# Nanobody mutations at the surface of a DUF1902 protein

The target was a DUF1902 domain-containing protein from Nitrospirota. Its binding site spanned strand edges, neighbouring helices and loops, mixing hydrophobic side chains with exposed backbone. All structures and changes in binding described here were predicted by computer, with nothing measured at the bench.

Target sequence: MDDKNYLFAIRHRDGGVTLYIDEAYAQERGADMSKLVKIEIPKDLFINGTVQQVREYVANYLEALETGSAKG

Starting nanobody: QVQLQESGGGLVQAGGSLRLSCAASGSLSNILVIGWYRQAPGKEREFVAGILYNGNPAYADSVKGRFTISRDNAKNTVYLQMNSLKPEDTAVYYCAVRKLEYDPYNPSVVSIVVYWGQGTQVTVSS

In silico complex, binder last:
Amino acid sequence: MDDKNYLFAIRHRDGGVTLYIDEAYAQERGADMSKLVKIEIPKDLFINGTVQQVREYVANYLEALETGSAKG
Amino acid sequence: QVQLQESGGGLVQAGGSLRLSCAASGSLSNILVIGWYRQAPGKEREFVAGILYNGNPAYADSVKGRFTISRDNAKNTVYLQMNSLKPEDTAVYYCAVRKLEYDPYNPSVVSIVVYWGQGTQVTVSS
Repeated sequence: MDDKNYLFAIRHRDGGVTLYIDEAYAQERGADMSKLVKIEIPKDLFINGTVQQVREYVANYLEALETGSAKG
Repeated sequence: QVQLQESGGGLVQAGGSLRLSCAASGSLSNILVIGWYRQAPGKEREFVAGILYNGNPAYADSVKGRFTISRDNAKNTVYLQMNSLKPEDTAVYYCAVRKLEYDPYNPSVVSIVVYWGQGTQVTVSS
């Protein structure tokens, strides 16, 4: 039983982030599925977070992936 | 564009039970959480229990083991079974839907929107 909560995100060239509830919805909305990233969201943010708090969390997550890869 | 109709609530003795119901209608896509929050006098509104987008229940620590959330998908209705009630559970209980909504002019812009019911009073006497 998976106790984790996920959202899906695409980071755009202008630095903006689009969030999706699942892959099916992203595809329905015409998202570039090759850019879609599955991101675990802390439960408290999922239940109580503002869109700004969630977007900031997602942006930091995506930046860490890019920076971690560059360092490695 | 989400309508929430709550029922249940009332006065109950400590140790007693109560069942709240919330019927949801309208635009029910992209729901993150559907469930219950509560607000006691002088306190901030707090999460009680909900069904998450993946179908998993979530509970505040203060109600785990005493409250059970369930959903009737055919009726788009969630229920909160409240057992072993304590005076500390006294509050206005709000049904809520938290969902993603997109800007119609720029679909890259997304918001988290929360729709609230009117609230129902639960009073637990000692």

Numbering runs sequentially along each chain, without an antibody scheme. Each round was compared with the parent, the best design up to that point.

## The aromatic contacts and the helix backbone

Round 1 made Tyr102Gly in CDR3, which underperformed in silico. Tyrosine had hydrogen-bonded to the backbone of target Leu19 and rested against target Tyr25 and Arg29. Glycine held no steady contact, suggesting that this surface needed a substantial side chain.

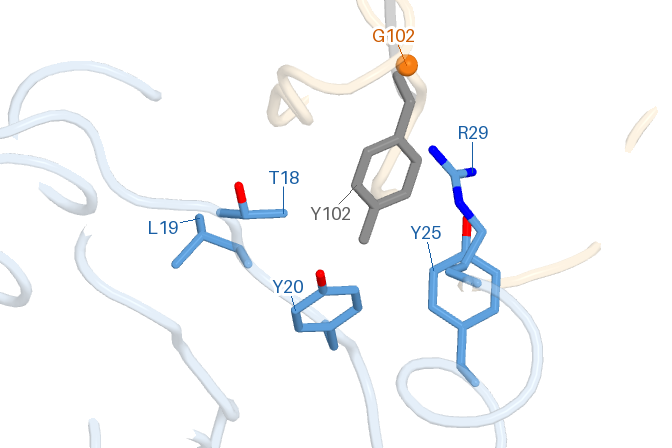
Tyr102Gly near target Leu19, Tyr25 and Arg29, with the old side chain gray, the new residue orange and target residues blue. These views use one predicted model apiece and draw its polar contacts as dashes; the text follows the consensus of the predictions, so the two can differ.

Round 2 paired Tyr53Met in CDR2 with Tyr102Phe, and the predicted effect was neutral, so the parent stayed. Methionine retained packing with target Asn5, Ile21 and Phe46 but lost Tyr6. Phenylalanine lay against target Leu19 and Tyr25, without the hydrogen bond or the Arg29 contact. In this combination, neither tyrosine hydroxyl seemed essential.

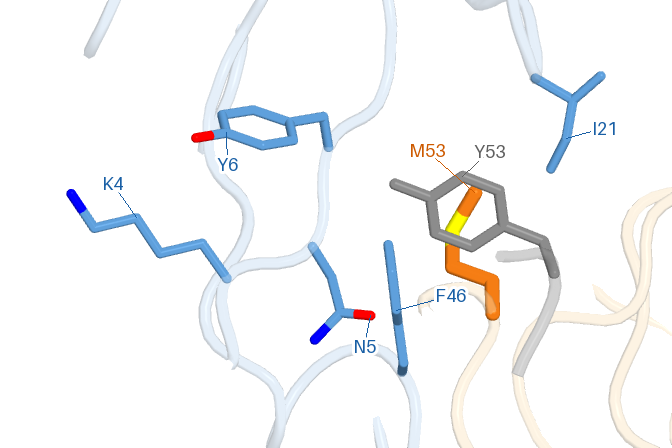
Tyr53Met beside target Asn5, Tyr6, Ile21 and Phe46.

Arg98Phe in CDR3, round 3, brought a large predicted loss. Arginine had donated hydrogen bonds to the backbone of target Phe46, Ile47 and Gly49, while packing against Ile47 and Asn48. The mutant could not be placed reliably on the target, plausibly because a phenyl ring cannot satisfy backbone carbonyls at a helix end.

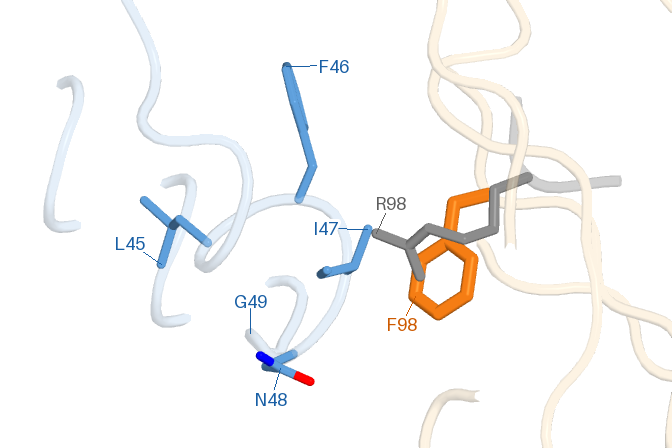
Arg98Phe by target Phe46, Ile47, Asn48 and Gly49.

## CDR3 along the strands and the hydrophobic patch

Round 4 combined Ser108Ala and Val109Pro, with no clear predicted change, and neither was kept. Serine's backbone hydrogen bond to target Thr18 gave way to glancing contact with His12 and Thr18. Valine had made no steady contact, and proline only brushed target Val17 and Arg55.

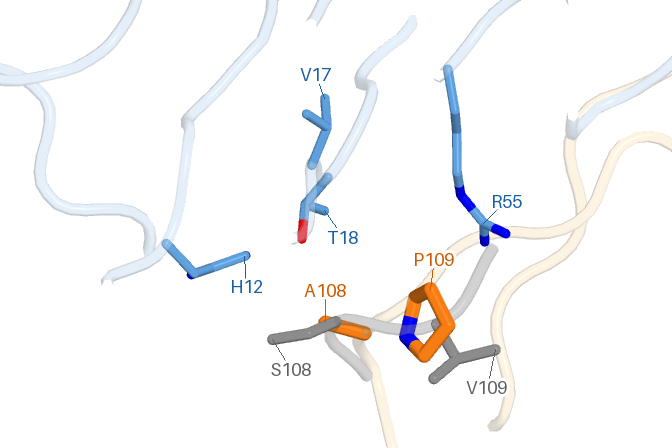
Ser108Ala and Val109Pro near target His12, Val17, Thr18 and Arg55.

Leu100Ile performed like the parent in silico in round 5 and was set aside. Leucine had covered target Tyr20 and Ile21, whereas isoleucine reached only Ile21. Either hydrophobic shape appeared acceptable.

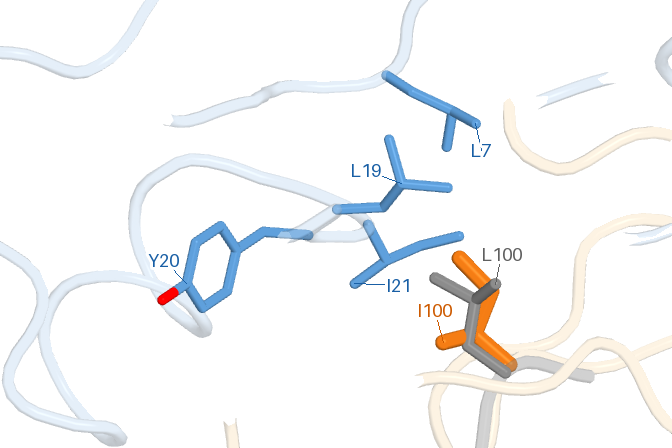
Leu100Ile next to target Tyr20 and Ile21.

In round 6, Ile112Gln had a negative predicted effect. Isoleucine had sat against target Val51 and Val54, but glutamine touched only Val51. A polar amide was probably a poor partner for these helical valines.

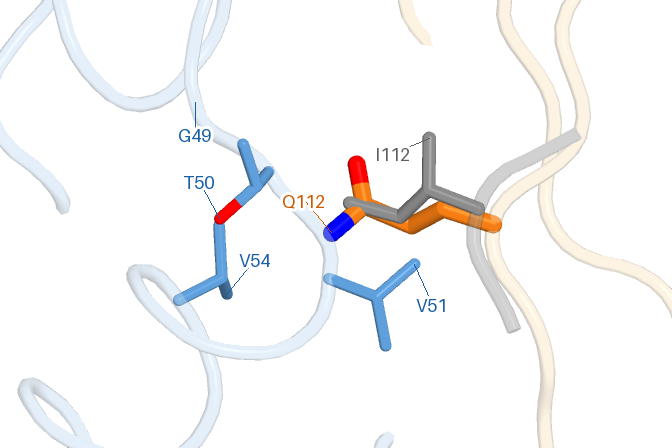
Ile112Gln beside target Val51 and Val54.

Round 7 tried Ile112Arg, which also underperformed in silico. Arginine kept both target valines and added hydrogen bonds to the backbone of Phe46 and Gly49, but binder Arg98 lost its bond to Phe46, as it had with glutamine. Both polar replacements may have disturbed that neighbouring network while suiting the hydrophobic patch less well.

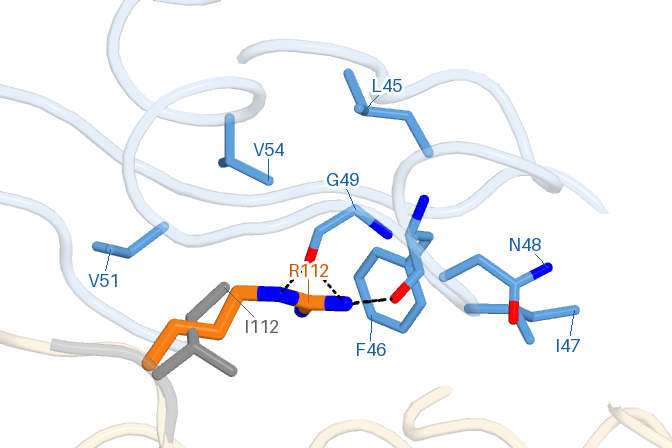
Ile112Arg among target Phe46, Gly49, Val51 and Val54.

Tyr102Met with Val110Ile, in round 8, gave a predicted loss. Methionine touched only target Leu19, giving up tyrosine's hydrogen bond and its contacts with Tyr25 and Arg29. Isoleucine kept valine's packing on target Leu19 and packed against Arg55, but lacked the backbone hydrogen bond to it. Losing the ring would fit round 1, though either mutation could have been responsible.

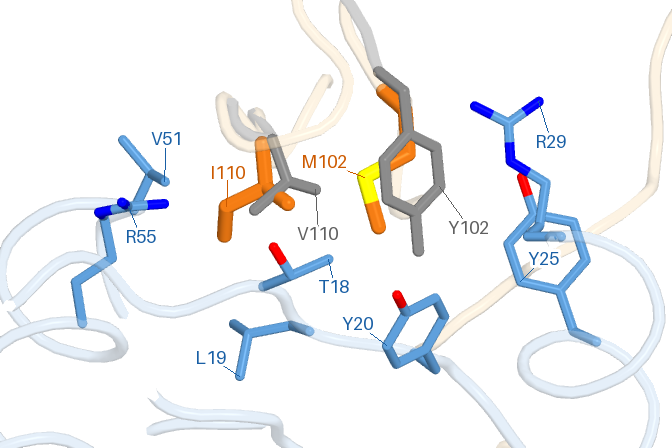
Tyr102Met and Val110Ile around target Leu19, Tyr25, Arg29 and Arg55.

Round 9 introduced Pro107Ala, which outperformed in silico and became the parent. Both residues merely grazed target Thr18 and Arg29, so the contacts did not explain the result.

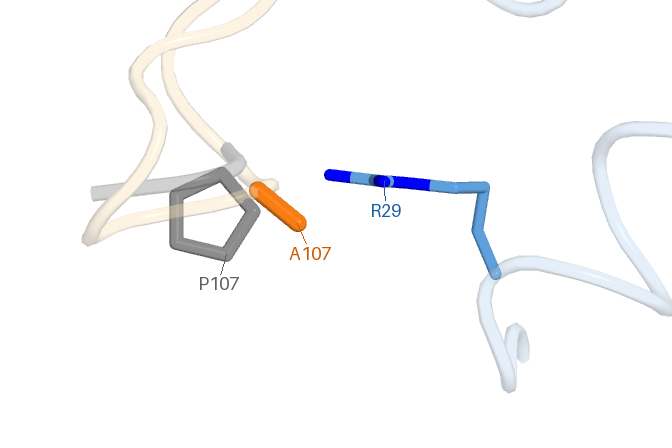
Pro107Ala near target Arg29.

Val110Asn followed in round 10, with a negative predicted effect. Asparagine preserved valine's packing on target Leu19 and its backbone hydrogen bond to Arg55, and added a bond to the Leu19 backbone. Stripping water from an amide beside a leucine may have cost more than that bond returned.

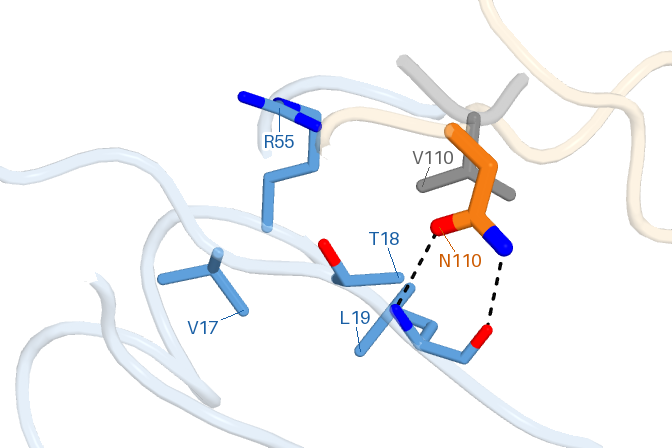
Val110Asn beside target Leu19 and Arg55.

Round 11 made Ala107Pro and Ser108Arg, a predicted gain that was carried forward. The restored proline, like alanine, only skimmed target Thr18 and Arg29. Arginine kept serine's packing on target His12 and backbone hydrogen bond to Thr18, and added a hydrogen bond to His12 and a salt bridge with Asp14. Since the new parent differed from the start only at position 108, arginine was the likely source of the gain.

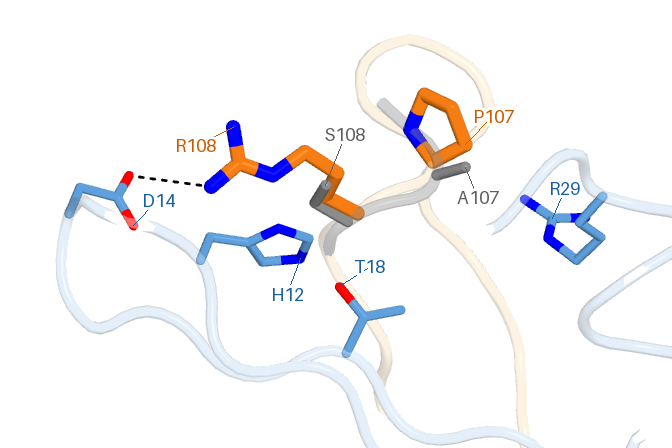
Ala107Pro and Ser108Arg near target His12, Asp14, Thr18 and Arg29.

In round 12, Val110Asn on this parent again underperformed in silico. Asparagine added the same bond to the target's Leu19 backbone, while binder Tyr53 shifted from target Asn5, Tyr6 and Phe46 towards Asp22. The extra hydrogen bond apparently still could not pay for the polarity.

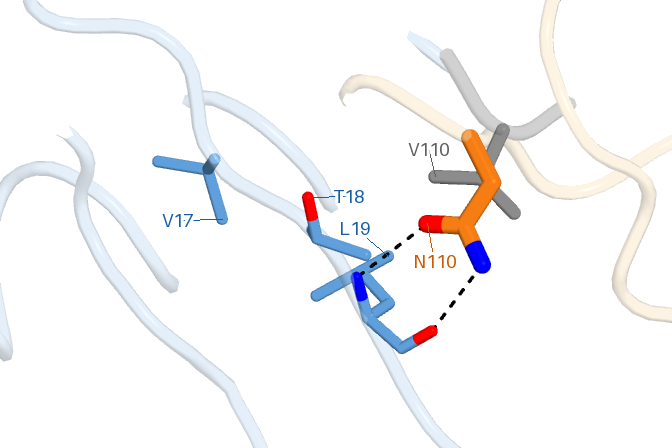
Val110Asn alongside target Val17, Thr18 and Leu19.

## The CDR1 face and the CDR3 loop

Round 13 tested Val33Ile in CDR1, and the predicted effect was positive, making it the parent. Valine had touched target Phe46 and Ile47. Isoleucine touched only Ile47, but binder Leu52 now packed against target Lys43 and Phe46, and binder Asn54 hydrogen-bonded to target Asn5. The larger side chain may have helped by reseating CDR2.

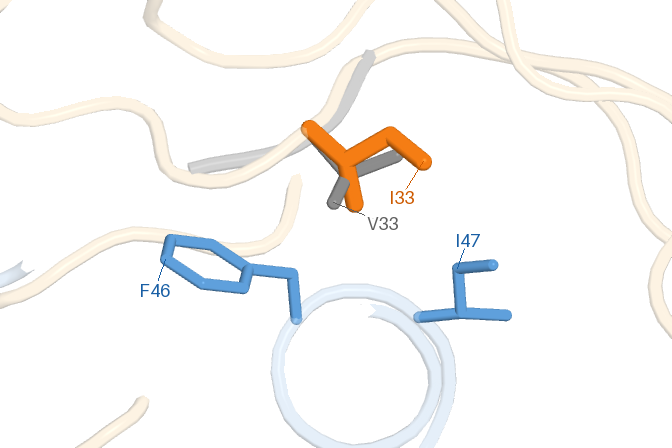
Val33Ile beside target Phe46 and Ile47.

Asp103Ala in CDR3, round 14, made no evident difference in silico and was not kept. Neither residue contacted the target steadily, consistent with the charge mattering little there.

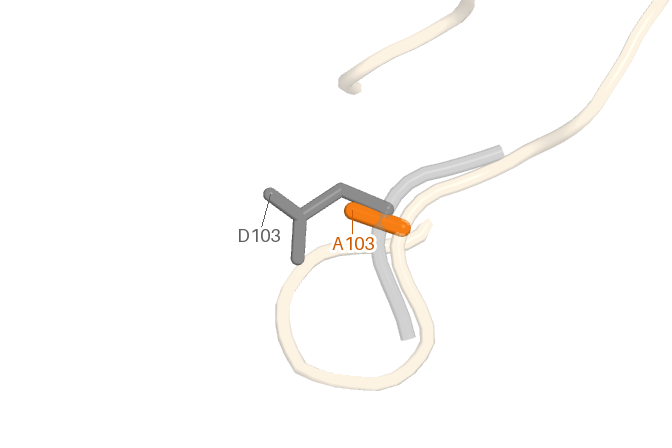
Asp103Ala, with no target residue close enough to draw.

Round 15 returned to Val110Asn, and the predicted loss was large. In this parent, valine simply packed on target Leu19. Asparagine kept that contact and added hydrogen bonds involving Leu19 and Arg55, while binder Arg98 lost its bond to the backbone of target Leu45. Polarity again looked unfavorable, though the contacts did not clearly account for the steeper drop.

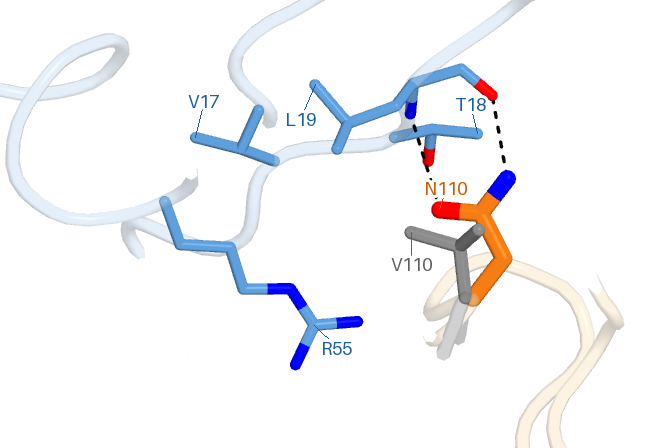
Val110Asn near target Thr18, Leu19 and Arg55.

Round 16 combined Asn30Ser and Ile33Pro in CDR1 and underperformed badly in silico. Asparagine had packed against and hydrogen-bonded to target Tyr25, and isoleucine had covered target Ile47. No dependable binding arrangement emerged for the mutant. Serine's shorter reach or proline's backbone constraint could have been at fault, but the two were not separated.

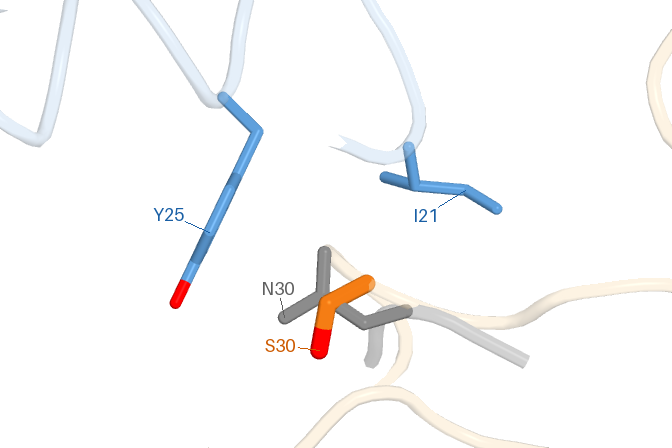
Asn30Ser near target Ile21 and Tyr25.

Ser29Tyr, also in CDR1, gave a predicted gain in round 17 and was adopted. Serine had made no steady contact, and tyrosine only brushed target Tyr25. Binder Tyr53 moved from target Asn5, Tyr6 and Phe46 to Asp22, and binder Asn54 bonded to the backbone of target Lys4. A similar shift had accompanied the predicted loss in round 12, so the cause remained uncertain.

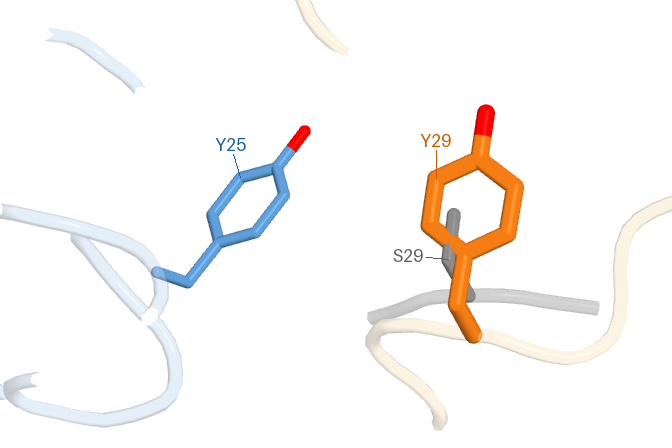
Ser29Tyr beside target Tyr25.

Round 18 made Arg108Val in CDR3, which underperformed in silico and left the parent in place. Valine retained the packing on target His12 and the backbone hydrogen bond to Thr18, but lost the salt bridge with Asp14. Although CDR2 contacts also shifted, this supported a role for the positive charge.

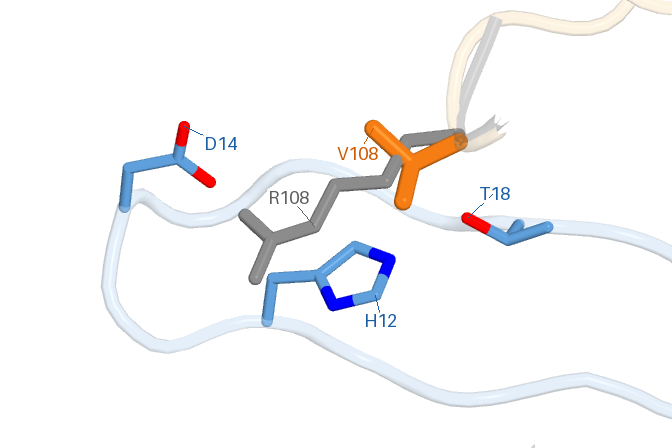
Arg108Val near target His12, Asp14 and Thr18.

## What the predictions favor at this site

The best design came from round 17 and carried Ser29Tyr, Val33Ile and Ser108Arg. It far outperformed the starting nanobody in silico, with a confidently modelled interface.

Final nanobody: QVQLQESGGGLVQAGGSLRLSCAASGSLYNILIIGWYRQAPGKEREFVAGILYNGNPAYADSVKGRFTISRDNAKNTVYLQMNSLKPEDTAVYYCAVRKLEYDPYNPRVVSIVVYWGQGTQVTVSS

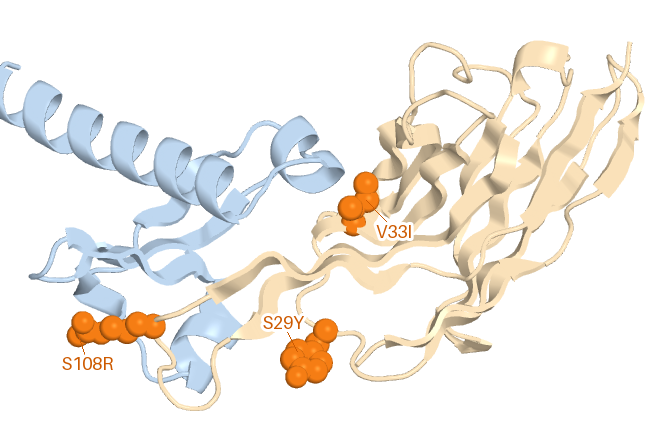
The final complex, with the target pale blue, the binder pale orange and side chains that differ from the start as orange spheres.

The predictions favored arginine at binder position 98, bonding to the target backbone from Leu45 to Gly49, and at 108, pairing with target Asp14. They favored an aromatic ring at 102 against target Tyr25, and nonpolar side chains at 110 against target Leu19, at 112 against Val51 and at 33 against Ile47. Position 100 accepted leucine or isoleucine over target Ile21, and tyrosine was preferred to serine at 29 for unclear reasons.

The changes to avoid, by these predictions, were replacing Arg98 with phenylalanine, removing the ring at 102 or the charge at 108, and combining Ser30 with Pro33. Polar side chains at 110 and 112 were disfavored even when they added hydrogen bonds.